# Reading a minibinder interface on a bacterial DUF2383 protein

A tryptophan juts from a helix of the target, a bacterial DUF2383 domain-containing protein, and a helical minibinder of 94 residues gathers several side chains around it. Every complex here is a computer model, and every outcome a prediction rather than a measurement.

Target sequence: MTAISKTTEILNDLIEINNDRIEGYTRAIEDSEAIDVDLKTLFEYYIQQTKGFNRDLSAEVSKLGEAPEEGTRMSGKLHRLWLDVKAKFTGSDRKSILEECERGEDASKEAYTEALADSEGLPEEIVKLISQQADKQREGHDKIKALRDAQV

Starting binder: SSVNEEYQKLFKENEKENAKSLRKIAKKAGFSKLDQYLFAHYFKEMLKMDPSEPEGKEVYQKYLEILDVIAEEVGPSKEINKYKKMIKKILADQ

The predicted pose of the binder on its target:
């Protein structure tokens, strides 16, 4: 794998998990009556923050002369089966929504951790960008976890 | 069930490797990045469930079905077969 190809792959992986983070909070705001205006406002803040992350990551992909790679889409059959599994582990109350958000933050945290662990040979400015985003994402992770832990 | 406890222990002993393997399986099948992590996470949670109870049995069967469909759509692999075999042994021990 070339240095440019490795760099682009890492950036695209983060863009992907960030798109999922945005979708997760968007769904939490739209699909639940269990969360209040203050929590919805916090979720909207994370949506905008994450859009900013992806703007900066996409700019770096473009500087490398690359376009974001589109992955394989899950089939409708797999999608229906997977929704059935997720339903067994999710609920619609405030605590369950926060648990689901926290699981999403865990995935984002792991993705940034893996990107930094695999950052040998990446341009210093890209490593710095990823590290700065990881710090801000970790703050969001810790906030969501604290809100989840405060539920009765 | 003691079979669940045995496989839960084996899974934990190599948890990072198992999670990575399950994420790769899900990635090939087109799962979103988040769903790749959740696929591995809920597999671990499934192993804590009692396969003799209807709720647990249903989750084990769904994961087996998902792995079957993945193998059908993107081709079989040693990793897919490993987890299918694990689930089949758990279900057969009921």
């Amino acid at each position: 794998m070339t240095a440019i190809s490795k760099t682009t792959e890492i950036l695209n992986d983060l863009i992907e998990i960030n798109n999922d983070r945005i979708e997760g909070y968007t769904r939490a705001i739209e699909d639940s009556e269990a969360i209040d205006v203050d929590l919805k406002t916090l979720f909207e803040y994370y949506i905008q923050q994450t859009k900013g992350f992806n703007r900066d990551l996409s700019a770096e992909v473009s500087k490398l002369g690359e376009a974001p790679e589109e992955g394989t889409r899950m089939s409708g059959k797999l999608h229906r089966l997977w929704l059935d599994v997720k339903a067994k582990f999710t609920g619609s109350d405030r605590k369950s929504i926060l648990e689901e958000c926290e699981r999403g933050e865990d995935a984002s945290k792991e993705a940034y951790t893996e990107a930094l662990a695999d950052s040998e040979g990446l341009p210093e400015e890209i490593v710095k960008l990823i590290s700065q985003q990881a710090d801000k994402q970790r703050e969001g992770h810790d906030k969501i976890k604290a809100l989840r832990d405060a539920q009765v | 069930s003691s079979v669940n406890e045995e496989y839960q222990k084996l899974f934990k002993e190599n948890e990072k490797e198992n999670a990575k393997s399950l994420r790769k399986i899900a990635k090939k099948a087109g799962f979103s990045k988040l769903d790749q992590y959740l696929f591995a996470h809920y597999f671990k949670e499934m192993l804590k469930m009692d396969p003799s109870e209807p709720e647990g049995k249903e989750v084990y069967q769904k994961y087996l079905e998902i792995l079957d469909v993945i193998a059908e759509e993107v081709g079989p692999s040693k990793e897919i077969n490993k987890y299918k075999k694990m689930i089949k042994k758990i279900l057969a021990d009921q």

That tryptophan is target Trp82, and the binder meets its surroundings mainly through helices 3 and 4. Each mutant carries swaps in the binder and is compared with the working design, meaning the best one so far.

## p.Lys28Arg and p.Glu72Ile

Problem: Lys28 in helix 2 grazes target Thr72, and Glu72 in helix 4 grazes target Lys77. Do these swaps compromise predicted binding?

Solution: No, the mutant roughly matches the working design, which stays. Arg28 still brushes target Thr72, while Ile72 has no lasting contact. Both positions seem too peripheral to matter much.

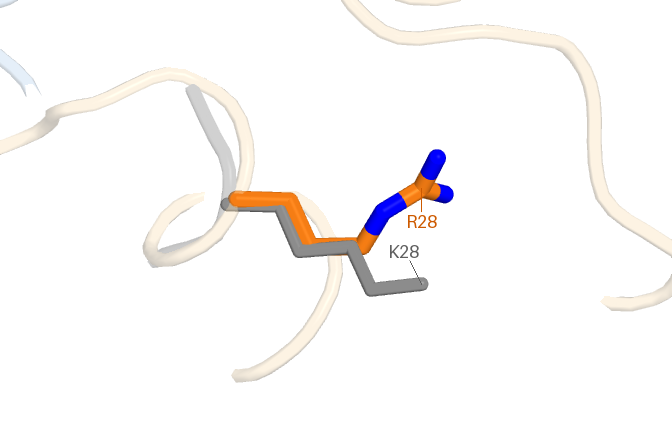
The p.Lys28Arg swap has no target residue near enough to draw; close-ups show old side chains in gray, new ones in orange and target residues in blue. These views use one predicted model apiece and draw its polar contacts as dashes; some don't hold up in repeat predictions, and the text doesn't count them.

## p.Leu34Asn and p.Val59Lys

Problem: Leu34 in helix 3 rests against target Asp20 and hydrogen-bonds to it through the backbone. Val59 in helix 4 touches target Lys88 and Phe89. Is modelled binding impaired?

Solution: No, it is preserved, and the working design stands. Asn34 shifts to target Ala107, and Lys59 keeps the valine's partners, probably using its hydrocarbon stem. Binder Ser32 gains a hydrogen bond to target Asp20, while binder Arg23 loses its salt bridge to target Glu114. Such gains and losses may cancel.

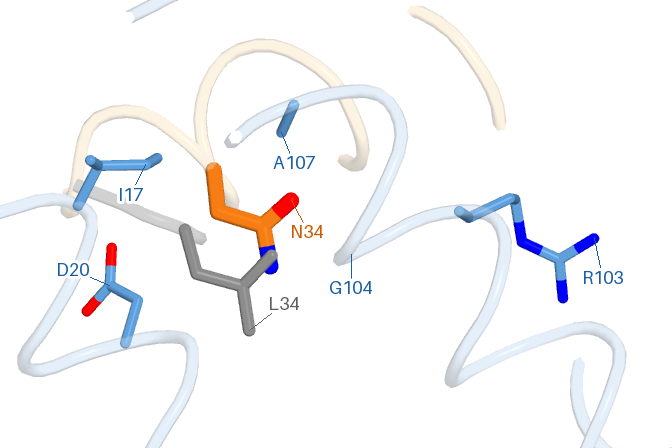
The p.Leu34Asn swap is shown with target Ile17, Asp20, Arg103 and Ala107.

## p.Tyr37Phe and p.His41Phe

Problem: In helix 3, Tyr37 lies against target Ile17, Ala107 and Glu110 and hydrogen-bonds to Glu114. Binder His41 leans on target Arg103. Can you tell whether these swaps damage the modelled interface?

Solution: They likely benefit binding, and this becomes the working design. Phe37 gives up the hydrogen bond and lies on target Asp106, Ala107 and Glu110, while Phe41 stays on target Arg103. Binder Arg23 gains a salt bridge to target Glu110. Nonpolar rings may suit the alanine and the stems of these charged residues, though neither swap can be credited alone.

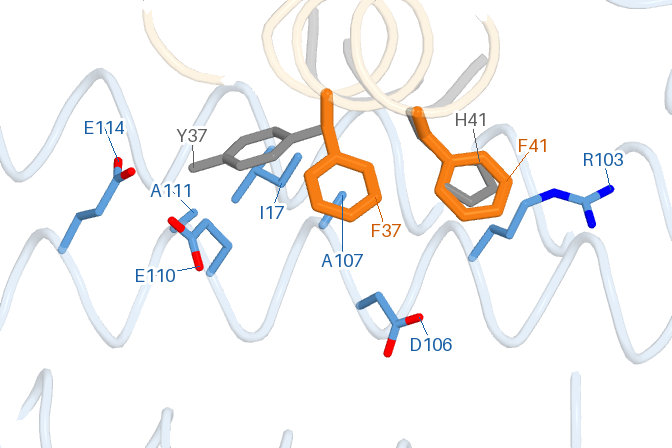
The p.Tyr37Phe and p.His41Phe swaps appear with target Arg103, Asp106, Ala107, Glu110 and Glu114.

## p.Leu34Glu and p.Phe37Lys

Problem: Leu34 contacts target Asp20, and Phe37 covers the patch around target Ala107. Does charging both positions compromise predicted binding?

Solution: Yes, it does, so neither swap is kept. Glu34 forms a salt bridge with target Arg103, but Lys37 finds no steady partner. Binder Arg23 and Lys33 lose their bridges to target Glu110 and Asp13. One new ion pair apparently cannot repay these losses and the missing ring.

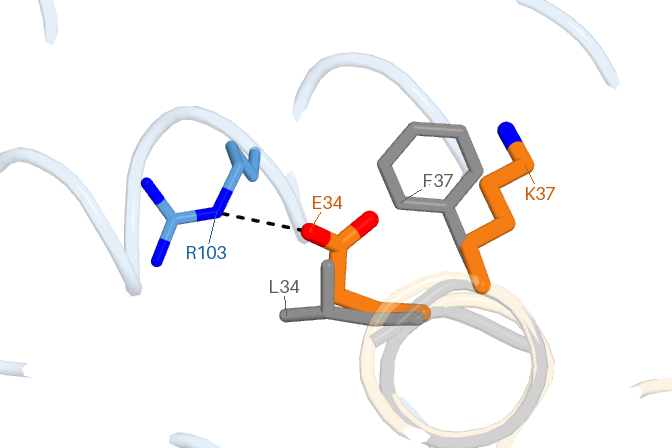
The p.Leu34Glu and p.Phe37Lys swaps are shown with target Arg103, the old binder overlaid on the new pose.

## p.Leu34Lys and p.Phe37Lys

Problem: The same Leu34 and Phe37, beside target Asp20 and Ala107, now both become lysine. Is computed binding impaired?

Solution: Yes, impaired, and the working design stays. Lys34 touches target Asp20 without the backbone hydrogen bond, and Lys37 again settles nowhere. With either charge at 34 the result is worse, which casts suspicion on the shared loss of Phe37.

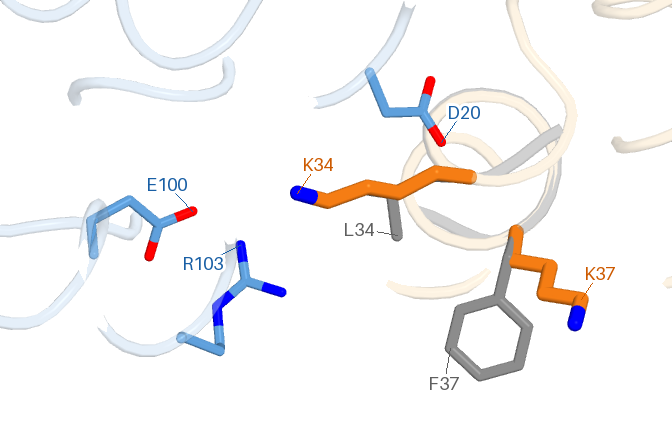
The p.Leu34Lys and p.Phe37Lys swaps appear with target Asp20, Glu100 and Arg103, the old binder overlaid on the new pose.

## p.Ser1Met and p.Ala19Ser

Problem: Neither Ser1, at the chain's start, nor Ala19, in helix 2, has a steady target contact. Would you expect these swaps to damage the interface?

Solution: Binding likely holds, and the working design is unchanged. The new residues also stay off the target, which probably explains the tie.

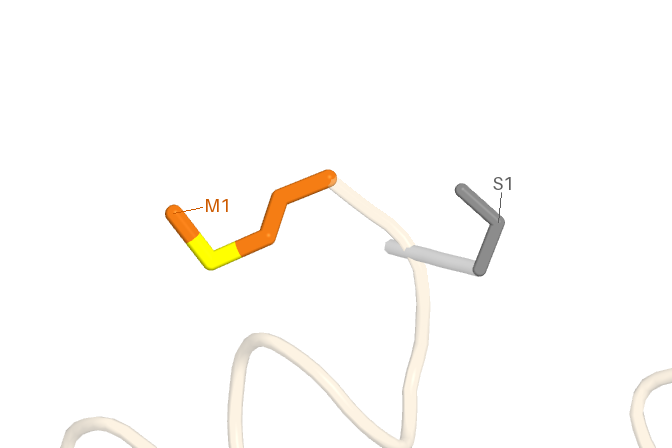
The p.Ser1Met swap is shown with the old binder overlaid on the new pose and no target residue within drawing range.

## p.Glu65Asp and p.Glu72Asp

Problem: In helix 4, Glu65 rests on target Leu81, and Glu72 skims target Lys77. Does shortening both compromise predicted binding?

Solution: No, the mutant about equals the working design and is set aside. Asp65 only grazes target Leu81, and Asp72 falls out of contact. These edge contacts seem to contribute little.

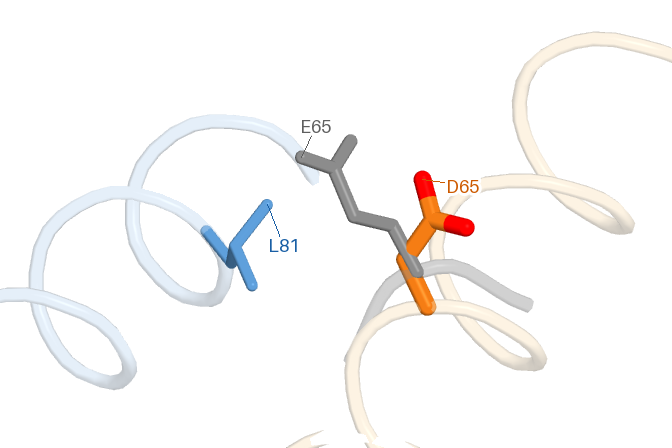
The p.Glu65Asp swap appears beside target Leu81.

## p.Arg23Lys and p.Met49Arg

Problem: Arg23 in helix 2 pairs with target Glu110, and Met49, in the loop after helix 3, lies on target Phe89. Is modelled binding impaired?

Solution: Not at all; it is enhanced, and both swaps enter the working design. Lys23 bridges target Glu110 and Glu114. Arg49 keeps the contact with target Phe89 and adds a hydrogen bond to the backbone of target Lys88. Either could help, since lysine suits a pair of acids and arginine offers both a packing stem and a hydrogen-bonding tip.

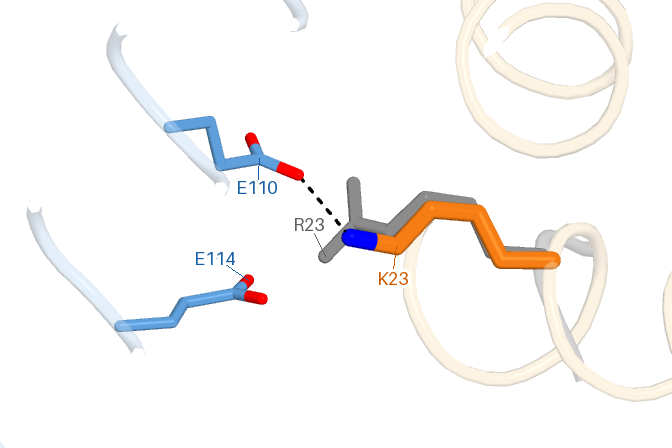
The p.Arg23Lys swap is shown with target Glu110 and Glu114.

## p.Leu34Gly and p.Tyr83Phe

Problem: Leu34 meets target Asp20 with both side chain and backbone, while Tyr83 in helix 5 has no steady target contact. Can you say whether these swaps damage the modelled interface?

Solution: They likely improve binding, and both are carried forward. Gly34 keeps the backbone hydrogen bond, and Phe83 remains off the target. Binder Ser32 now touches target Glu16 and hydrogen-bonds to Asp20, while target Glu114 changes partner from binder Lys23 to Lys33. Removing the leucine may let this corner settle closer, though an indirect effect of Phe83 cannot be excluded.

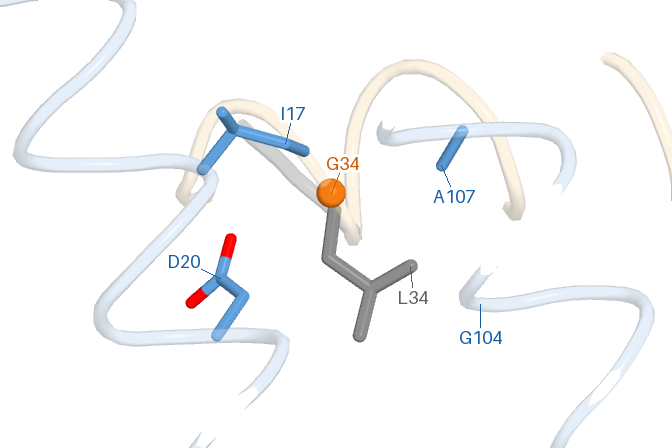
The p.Leu34Gly swap appears with target Ile17, Asp20, Gly104 and Ala107.

## p.Lys23Val and p.Glu65Gln

Problem: Lys23 forms a salt bridge with target Glu110, and Glu65 rests on target Leu81. Does neutralizing both compromise predicted binding?

Solution: Yes, severely, so the working design stays. Val23 loses touch with the target, and binder Ser32 and Lys33 slip off target Glu16. Gln65 still lies on target Leu81, so the lost salt bridge is the likelier cause.

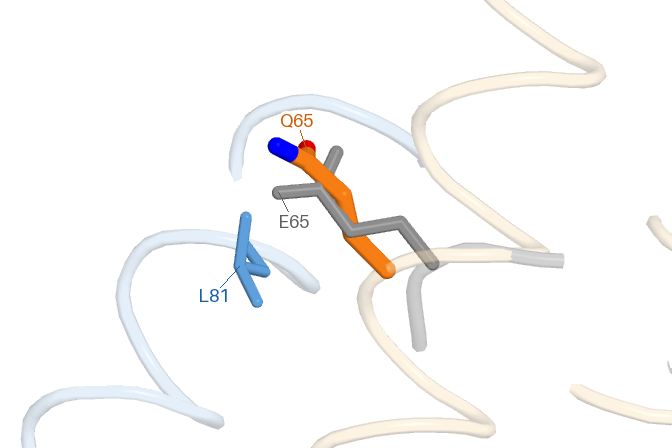
The p.Glu65Gln swap is shown beside target Leu81.

## p.Phe39Glu and p.Arg49Met

Problem: Phe39 in helix 3 presses on target Trp82. Binder Arg49 touches target Phe89 and the backbone of Lys88. Is computed binding impaired?

Solution: Yes, greatly, and the mutant is dropped. Glu39 makes no lasting contact, and Met49 keeps only the packing on target Phe89. Methionine served in earlier designs, so the larger cost probably comes from trading a ring beside the tryptophan for a charge.

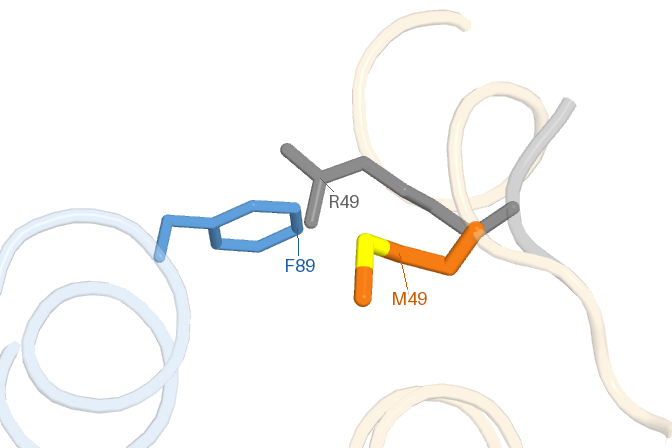
The p.Arg49Met swap appears with target Phe89, the old binder overlaid on the new pose.

## p.Tyr42Arg and p.Glu73Val

Problem: Tyr42 in helix 3 nestles among target Trp82, Lys86, Phe89 and Arg103, hydrogen-bonding to the last. Glu73 in helix 4 hydrogen-bonds to target Ser75. Would you expect damage to the interface?

Solution: Binding likely suffers badly, and neither swap is kept. Arg42 retains target Trp82 and Phe89 and pairs with Glu100, but leaves Lys86 and Arg103. Val73 merely brushes target Ser75. Arginine may fit poorly between two positive residues, although the lost bond at 73 could also matter.

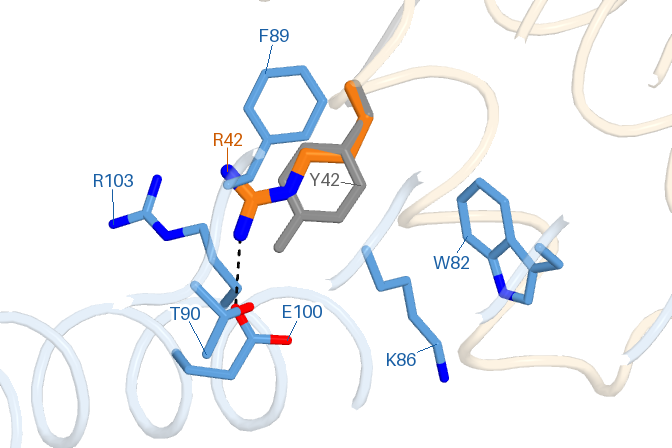
The p.Tyr42Arg swap is shown with target Trp82, Lys86, Phe89, Glu100 and Arg103.

## p.Gly30Pro and p.Phe31Lys

Problem: In the loop before helix 3, Gly30 makes a backbone-to-backbone hydrogen bond with target Met74, and Phe31 lies against target Met74 and Trp82. Do these swaps compromise predicted binding?

Solution: Yes, drastically, and the working design stands. The mutant has no reliable pose, so its contacts cannot be read. Proline restricts the backbone and lacks an amide hydrogen, while lysine brings charge to a nonpolar patch; either might unseat the loop.

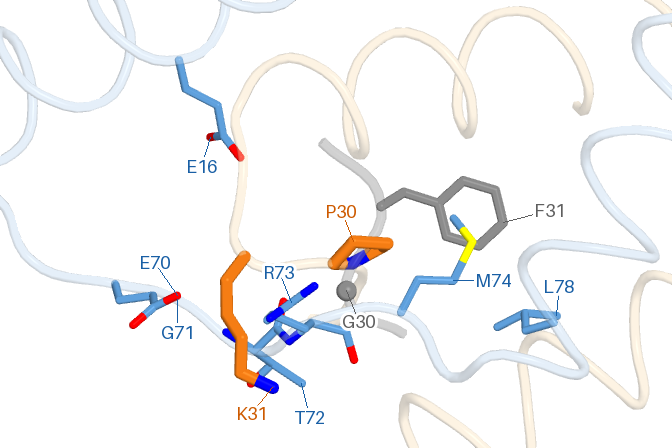
The p.Gly30Pro and p.Phe31Lys swaps are overlaid on the earlier design's pose, with target Thr72, Arg73, Met74 and Leu78.

## p.Asp35His and p.Ile66Gln

Problem: Asp35 in helix 3 touches and hydrogen-bonds to target Trp82 and pairs with Lys86. Ile66 in helix 4 sits on target Leu81, Trp82 and Val85. Is modelled binding impaired?

Solution: No, it is preserved, with no change of working design. His35 loses the salt bridge but keeps the hydrogen bond and touches both partners. Gln66 leaves target Val85, stays on Leu81 and Trp82, and bonds to the tryptophan's backbone. Polar residues seem acceptable here when they still cover the ring.

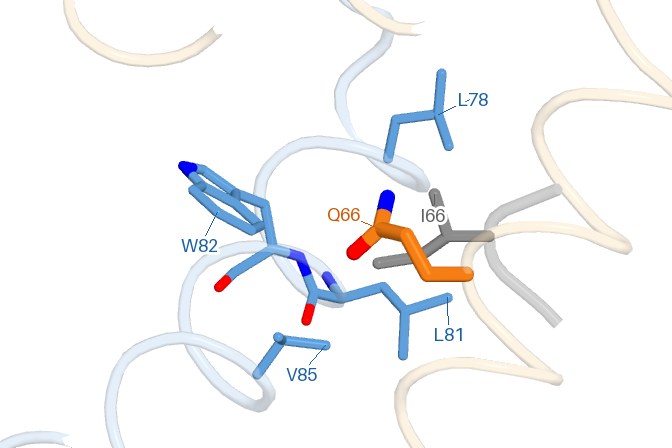
The p.Ile66Gln swap appears with target Leu78, Leu81, Trp82 and Val85.

## p.Ser32Arg and p.Tyr63Arg

Problem: Loop residue Ser32 touches target Glu16 and hydrogen-bonds to Asp20. Tyr63 in helix 4 rests on target Val85. Can you tell whether two arginines damage the modelled interface?

Solution: Binding likely suffers heavily, so both are discarded. Arg32 forms salt bridges with target Asp20 and Glu23, but Arg63 only skims target Val85 and Phe89. Binder Gly30 and Tyr42 lose their hydrogen bonds to target Met74 and Arg103. Bulk at 32 or poorer packing at 63 may shift the whole binder.

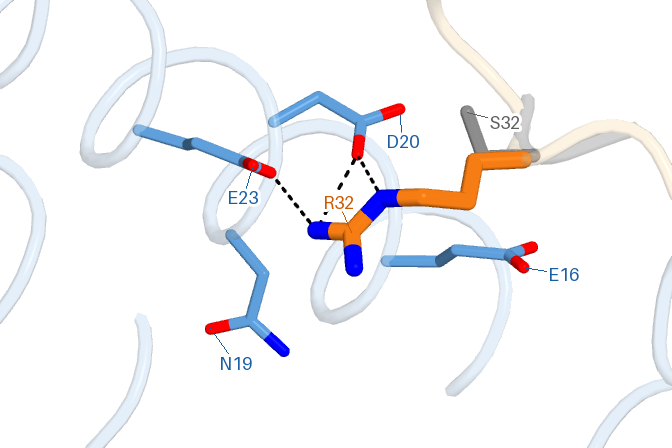
The p.Ser32Arg swap is shown with target Glu16, Asn19, Asp20 and Glu23.

## What this target wants

The best design carries p.Arg23Lys, p.Leu34Gly, p.Tyr37Phe, p.His41Phe, p.Met49Arg and p.Tyr83Phe. Its modelled interface is confident, and its predicted binding is far better than the starting binder's.

Final binder: SSVNEEYQKLFKENEKENAKSLKKIAKKAGFSKGDQFLFAFYFKEMLKRDPSEPEGKEVYQKYLEILDVIAEEVGPSKEINKFKKMIKKILADQ

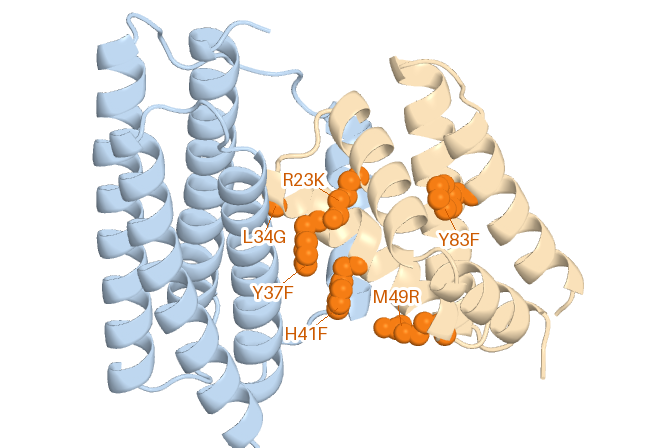
The final complex shows the target in pale blue, the binder in pale orange and side chains that differ from the start as orange spheres.

Because swaps come in pairs, lessons about single positions are inferences. The predictions favor aromatic residues at binder positions 31, 39 and 42 around target Trp82, with phenylalanines at 37 and 41 over target Ala107 and Arg103. Helix 4 covers target Leu78, Leu81 and Val85, with Tyr63 worth keeping. At the rim, the models favor lysine at 23 facing target Glu110, arginine at 49 by target Lys88 and Phe89, and small residues at 30, 32 and 34.

Binder positions 35, 59, 65, 66 and 72 tolerate some change. Avoid replacing interface rings with charged side chains, removing the positive charge at 23, or stiffening the loop at 30. In these predictions, a new salt bridge does not rescue a mutant that gives up aromatic packing.